Q: The target is a DUF4440 domain-containing protein, with this sequence: MTAAQLQEHLHSLEERLLHPDREKDRKELTSLLASDFKEFCTSGRIFNINQLSHALQTSSARPATMSHFYVTALGEGAALATYHITTANSTSHHSSIWVQRNNRWQMLFHQGTIAA
The starting binder is a nanobody: QVQLVESGGGMVQPGGSLRLSCAASGFTIGGWYDSWVRRAPGKGPEWVSTINHDGSSISYAESVEGRFTISRDNAKNTLYLQMNSLKPEDTALYYCAKGVDSFGGLIFEYWGQGTQVTVSS

A model of the two together, with the target as the first chain:
């Protein structure tokens, strides 16, 4: 997989996680996460895969747009994704660490920060 | 045990005002985005407004901006929606919800039972 193919692939996976209300079966989204996944939310909450699985069953009520999506290789089977999320009147900055395990890219870590 | 209970709905004429309340029990003050979501008859849910725990982040749907004001009283763990200049289009069952951001989106984890607002002449 080329760097451009990896960036396109991870971008598409991140778009799916941004819009859980568009999934036929929201439980399929947990397959994108590593079993040791952790997220530091802009709310200050910390989620693991179990807490997130419960939360993903509710729909997002607000439109959101992803922009400035970039991938940086961190070595064999590891990548950093960075991007912006814009809602009607706020922007946040996001980072995700993806790892390749069992021949499958999985999100290990995600953090959001409200832009000033 | 967690619980969200809405109140303050009722019938009002166009141009009127109502104030909705949502009492929260069993929830921490921090770690939540508090929202109002409404469901008109035969329609899906429509997001109305969101506030974080200290009021530093507040947002409104375009359809209500300038007419509705979200607020909270942390001492009472209570969320409010002041609705002014009400229109027939605002008729709906209004829910409060507690959610979190995840992957840049808002995900609602807990919902109240709803309070009915009816705007008609």
């Amino acid at each position: 997989m080329t760097a451009a193919q990896l960036q396109e692939h991870l971008h598409s996976l991140e778009e799916r996680l941004l819009h859980p209300d568009r999934e036929k079966d929201r439980k399929e989204l947990t397959s994108l996460l590593a079993s040791d996944f952790k997220e530091f939310c802009t709310s200050g909450r910390i989620f693991n895969i179990n807490q997130l699985s419960h939360a993903l069953q509710t729909s997002s009520a607000r439109p959101a747009t992803m922009s400035h999506f970039y991938v940086t290789a961190l070595g064999e089977g590891a990548a950093l994704a960075t991007y912006h999320i814009t809602t009607a009147n706020s922007t946040s900055h996001h980072s995700s660490i993806w790892v390749q395990r069992n021949n499958r890219w999985q999100m290990l870590f995600h953090q959001g920060t409200i832009a000033a | 045990q967690v619980q969200l209970v809405e109140s303050g709905g009722g019938m009002v004429q166009p141009g009127g005002s109502l104030r909705l309340s949502c009492a929260a029990s069993g929830f921490t003050i921090g770690g939540w985005y508090d929202s109002w979501v409404r469901r008109a008859p035969g329609k899906g849910p429509e997001w109305v407004s969101t506030i974080n725990h200290d009021g530093s982040s507040i947002s409104y749907a375009e359809s209500v901006e300038g007419r509705f004001t979200i607020s909270r009283d942390n001492a009472k763990n209570t969320l409010y929606l002041q609705m002014n200049s009400l229109k027939p289009e605002d008729t709906a069952l209004y829910y409060c919800a507690k959610g979190v951001d995840s992957f840049g989106g808002l995900i609602f984890e807990y919902w109240g039972q709803g309070t009915q607002v009816t705007v008609s002449s």
Where do they meet?

A: Every structure here is a computed model, and every binding outcome is a prediction rather than a measurement. Numbering runs sequentially along each chain, without an antibody scheme.

The binder's CDR3 loop supplies most of the interface. Its Phe103 sits in a largely hydrophobic pocket formed by target Leu17, Leu33, Phe37, Leu52, Met107 and His110. Nearby, binder Asp101 and Ser102 hydrogen-bond to the target stretch from Glu39 to Ser43. CDR1, CDR2 and the framework add surrounding contacts.

Q: Is the F103L candidate worse at binding than the starting design?

A: No, it is predicted to be equivalent. Leucine keeps the backbone hydrogen bond to target Glu39 and still touches Leu17, Leu52, Met107 and His110, though it no longer reaches Leu33 or Phe37. A smaller hydrophobic side chain seems adequate here. The start remains the best design so far.

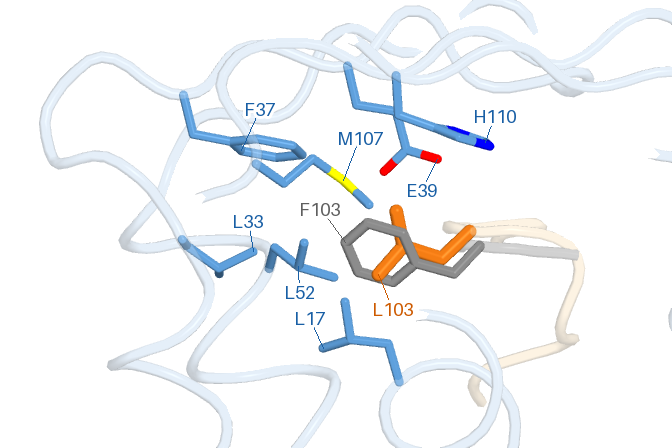
F103L, with the old side chain gray, the new one orange, and target residues including Leu17, Phe37 and Leu52 blue. Dashes in these pictures mark polar contacts in a single prediction; the text goes by what most predictions agree on, which may be fewer bonds.

Q: How does S102F rate: helps, hurts or neutral?

A: It hurts predicted binding. The serine hydrogen-bonds to target Glu39, which a phenylalanine side chain cannot do. That loss may be the cost, but the candidate has no reliable modelled position, so its contacts are unknown.

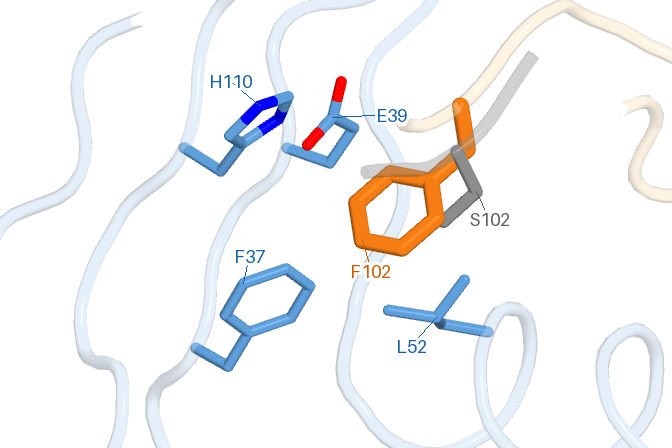
S102F beside target Phe37, Glu39, Leu52 and His110.

Q: Do S102K and F108S together make the binder stick better?

A: No, predicted binding is far worse. These CDR3 edits replace the serine that bonds to target Glu39 and the phenylalanine whose backbone bonds to target Thr58. The new complex is too uncertain to interpret, and neither edit can be blamed alone.

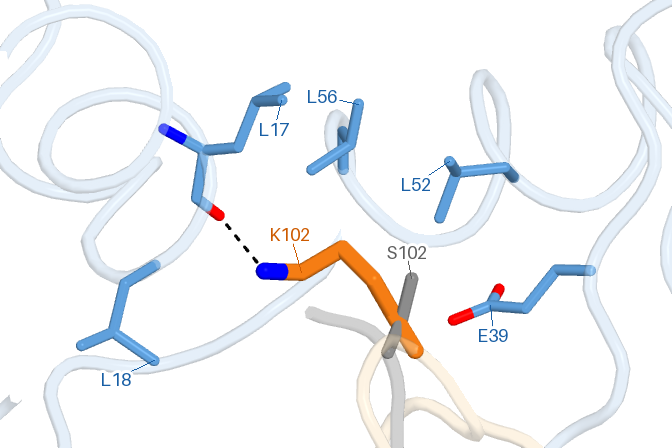
S102K among target Leu17, Glu39, Leu52 and Leu56.

Q: Is the candidate with G31N and L106V worse than the best design so far?

A: Yes, it is predicted to be worse. Gly31 in CDR1 only grazes target Ser43 and Arg45, while Leu106 in CDR3 brushes target Ser59, Ser60 and Arg62. Such light contacts do not explain the decline, and the candidate cannot be placed with confidence.

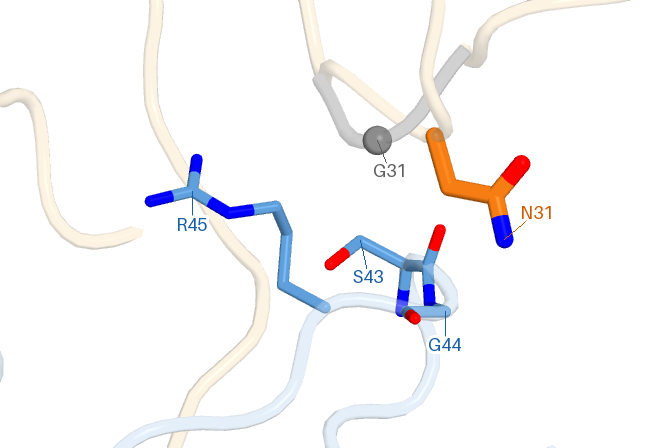
G31N, overlaid on the earlier design's pose, near target Ser43, Gly44 and Arg45.

Q: Does Y33L with V100T help, hurt or make no difference?

A: The pair hurts, by prediction. Tyr33 in CDR1 hydrogen-bonds to target Thr42 and rests against Ser43; Val100 in CDR3 lies against target Arg45 and Phe47. Leucine lacks the hydroxyl, and threonine brings polarity next to an aromatic ring. Either could matter, though the new arrangement is unresolved.

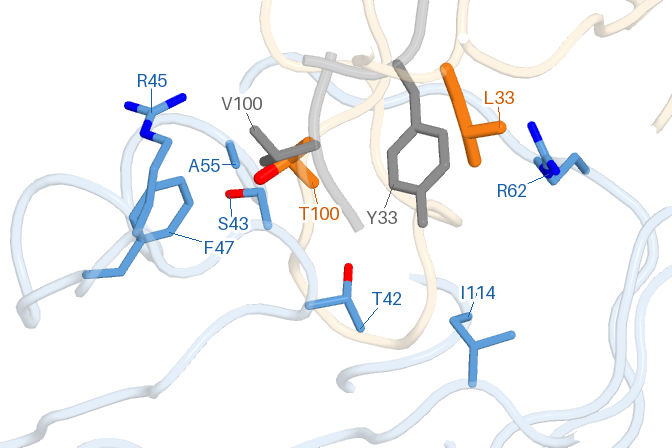
V100T and Y33L with target Thr42, Ser43, Arg45 and Phe47.

Q: Does L106N improve the binder's hold?

A: No, it is expected to weaken it. Binder Leu106 only skims the target loop around Ser60, and no dependable geometry emerges for the asparagine, so the contacts leave this result unexplained.

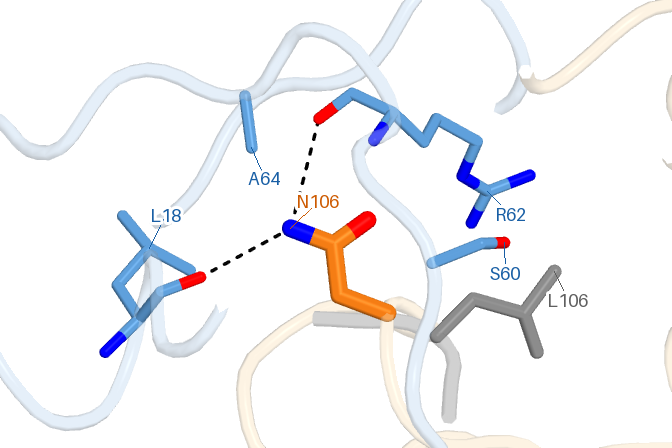
L106N near target Leu18, Ser60, Arg62 and Ala64.

Q: Is binding worse with S59H and D101P?

A: Yes, far worse in the prediction. Ser59 in CDR2 hydrogen-bonds to target Arg62. Binder Asp101 nestles against target Cys41 and bonds to the Thr42 side chain and the backbone of Thr42 and Ser43. Proline lacks the carboxylate and restricts the loop's shape, a plausible cost, but the edits are not separated and the candidate's placement is uncertain.

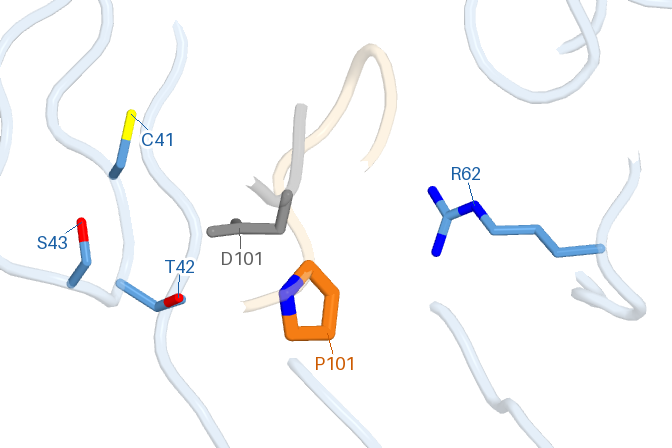
D101P beside target Cys41, Thr42, Ser43 and Arg62.

Q: How would you rate W32Q, F103M and I107N together?

A: They hurt computed binding. Beforehand, Trp32 in CDR1 leans on target Arg45, binder Phe103 fills the pocket, and Ile107 in CDR3 touches target Ala55. Losing aromatic and hydrophobic surface may be responsible, although there is no trustworthy model of the new contacts.

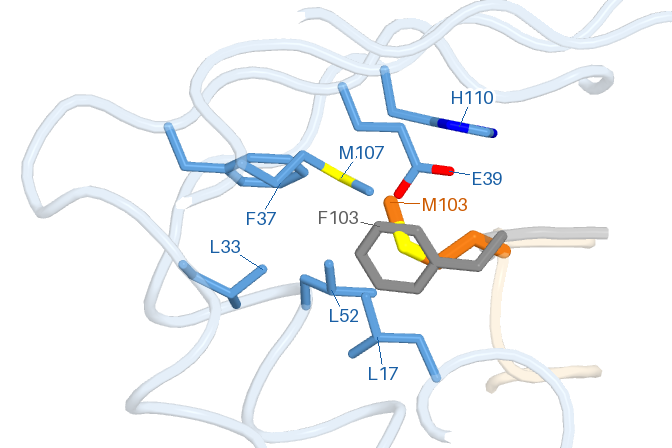
F103M among target Leu17, Leu33, Phe37, Leu52 and Met107.

Q: Does V100L make the binder stick better?

A: No, predicted binding stays roughly where it was. Leucine keeps contact with target Phe47 but not Arg45. Binder Glu109 loses its salt bridge to that arginine, while the backbone of binder Gly31 gains a hydrogen bond to it; binder Phe103 also loses touch with target His110. The changes may offset one another. The start is still the best design so far.

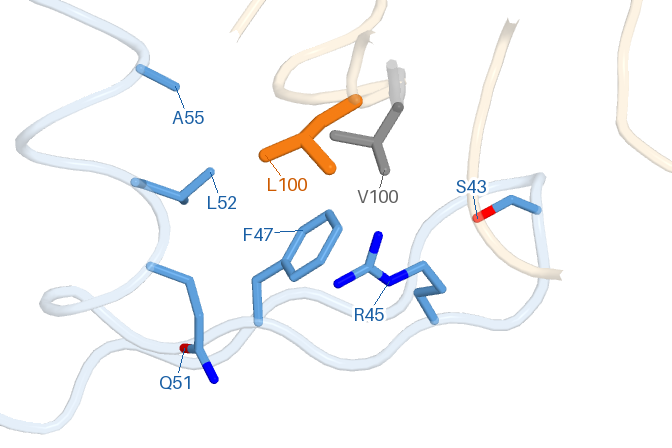
V100L with target Arg45, Phe47, Leu52 and Ala55.

Q: Is a candidate carrying F103R, G105R and I107W worse at binding?

A: No, it is predicted to be better. Binder Arg103 stays against target Leu17 and His110 and bonds to the Leu17 backbone, giving up the other hydrophobic pocket contacts. Where binder Gly105 hardly reaches target Leu18, arginine lies against Leu18 and Ala64 and hydrogen-bonds to Ser60 and the backbone of Leu18 and Arg62. Binder Trp107 keeps target Ala55 and adds Pro20 and Ser60.

Wider coverage by CDR3 plausibly outweighs the losses, which include binder Glu109's salt bridge, but no single edit can take the credit. All three carry forward in the best design so far.

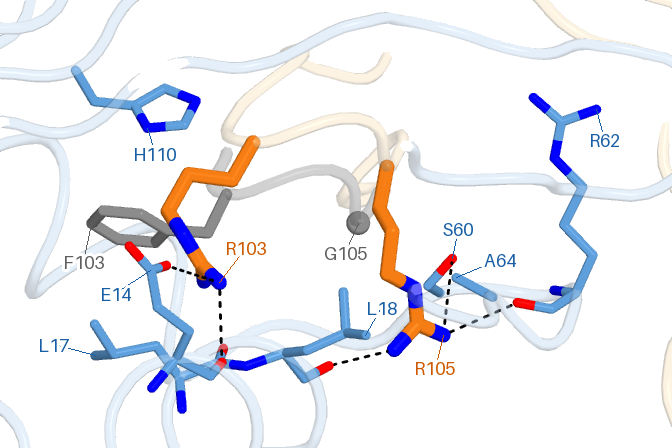
F103R and G105R with target Leu17, Leu18, Ser60, Arg62 and His110.

Q: On that background, do W32L, D101E and F108K help, hurt or change nothing?

A: They hurt predicted binding badly. Binder Trp32 now only brushes target Arg45, but binder Asp101 bonds to target Thr42 and Ser43, and binder Phe108 pairs backbones with target Ser59 while touching Ser60 and Ala61. Glutamate keeps the charge yet may be too long for the aspartate's bonds. With combined edits and an unsettled complex, that remains a guess.

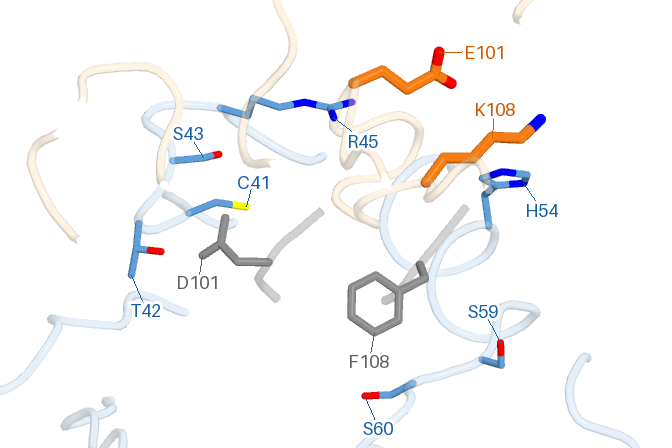
D101E and F108K, overlaid on the earlier design's pose, near target Thr42, Ser43, Ser59 and Ser60.

Q: Do G31A and Y33N tighten binding?

A: No, they are expected to make it far worse. In CDR1, the Gly31 backbone bonds to target Arg45, and Tyr33 meets target Thr42 and Ser43. Alanine allows less backbone freedom, and asparagine has a much shorter reach than tyrosine. Either might disrupt this edge of the interface, but the modelling gives no firm picture.

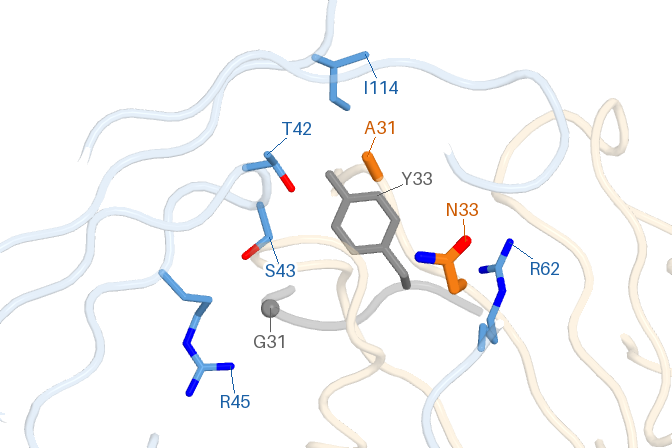
Y33N and G31A beside target Thr42, Ser43 and Arg45.

Q: Is the R105L candidate worse than the best design so far?

A: Yes, it is computed to be worse. Leucine touches target Pro20, Leu56 and Ser59, but the arginine's hydrogen bonds to target Leu18, Ser60 and Arg62 are gone. The binder shifts, and its Asp101 loses contact with target Cys41 and the Thr42 backbone. New interactions, including a salt bridge from that aspartate to target Arg62, apparently do not compensate. This suggests that Arg105 helps position the binder's loop, and it stays.

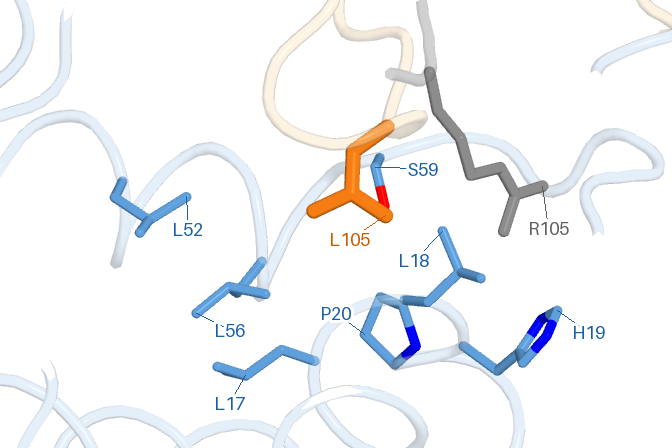
R105L among target Leu18, Pro20, Leu56 and Ser59.

Q: What is the rating for S102W, R105F and W107N?

A: Together they hurt predicted binding severely. They remove the serine that bonds to target Glu39, the arginine's hydrogen-bonding group, and the tryptophan ring that covers target Pro20, Ala55 and Ser60. Any of these losses could contribute; where the replacements sit is unclear.

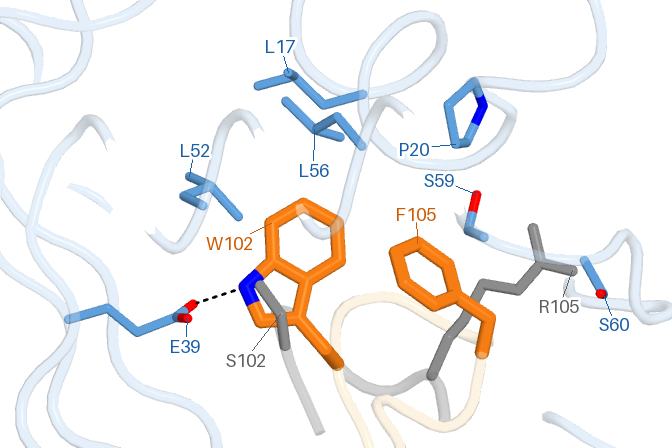
R105F and S102W with target Pro20, Glu39, Leu52 and Leu56.

Q: Does R103L make the binder stick better?

A: Yes, it improves predicted binding. Leucine gives up the hydrogen bond to the target Leu17 backbone, but keeps touching Leu17 and His110, adds Leu52 and Met107, and retains the backbone bond to Glu39. Binder framework residue Glu65 also gains a hydrogen bond to target Asn89. The pocket seems to prefer a hydrophobic group to a charge, so the earlier gain probably comes despite Arg103. Leu103 joins Arg105 and Trp107 in the best design so far.

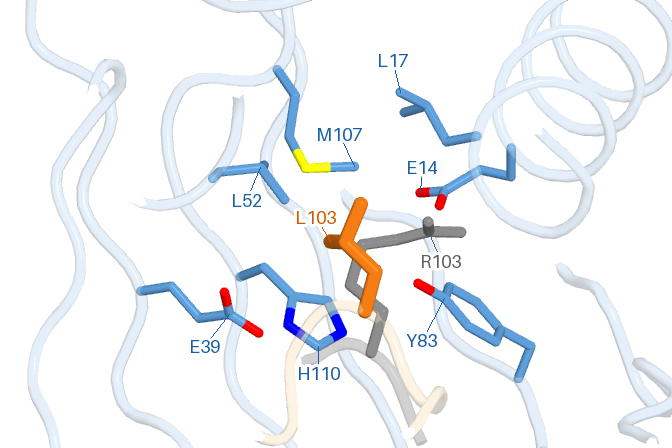
R103L among target Leu17, Glu39, Leu52, Met107 and His110.

Q: Is binding worse once S102H and L103F are added?

A: No, it is predicted to be better, and both edits are kept. Binder His102 preserves the serine's hydrogen bond to target Glu39 and its contact with Phe47, while also pressing against Glu39, Leu52 and Leu56. Binder Phe103 again reaches target Leu33 and Phe37. Histidine may suit its site by combining a ring with a polar group. Still, the edits arrive together, and the earlier tie between leucine and phenylalanine at 103 need not hold in this altered loop.

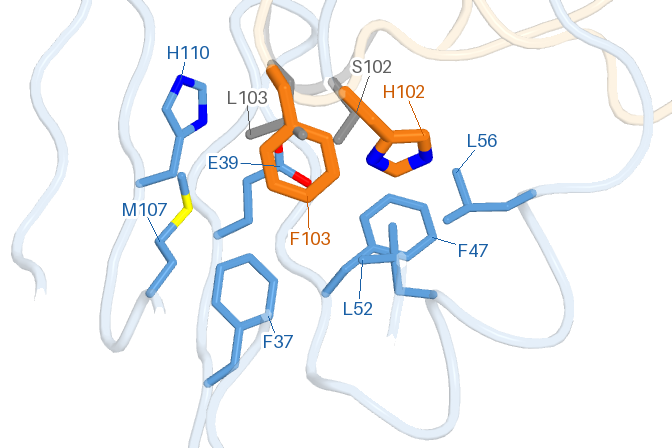
L103F and S102H with target Phe37, Glu39, Phe47, Leu52 and Leu56.

Q: Which design is best overall?

A: That one, which is predicted to bind far better than the start and differs from it by S102H, G105R and I107W. Its interface is modelled with confidence, and its sequence is: QVQLVESGGGMVQPGGSLRLSCAASGFTIGGWYDSWVRRAPGKGPEWVSTINHDGSSISYAESVEGRFTISRDNAKNTLYLQMNSLKPEDTALYYCAKGVDHFGRLWFEYWGQGTQVTVSS

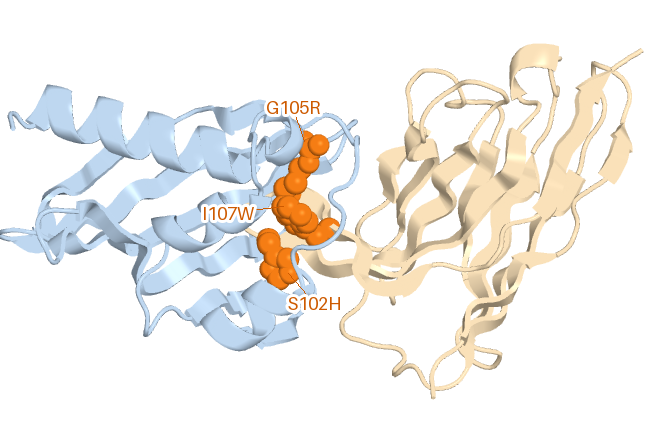
The whole final complex, with the target pale blue, the binder pale orange, and the side chains that differ from the start as orange spheres.

Q: What does this target want from a binder?

A: The predictions favor a CDR3 with a hydrophobic anchor flanked by hydrogen bonds. Binder position 103 suits phenylalanine or leucine in the pocket around target Leu17 and Leu52. Position 102 suits a hydrogen-bond partner for target Glu39, with histidine covering more surface than serine.

In the best design, binder Arg105 bonds to the backbone of target Leu18 and Ser60 and forms a salt bridge with Asp21. The broad ring of binder Trp107 spans target Pro20, Leu29 and Leu56 through Ser59, while the backbones of binder Leu106 and Phe108 pair with target Ser60 and Thr58. Binder Asp101 and Tyr33 hold the target's Thr42 and Ser43 loop and look worth keeping, although neither is edited in isolation.

On the binder, the predictions argue against arginine at 103, phenylalanine at 102, leucine in place of Arg105, and asparagine at 106.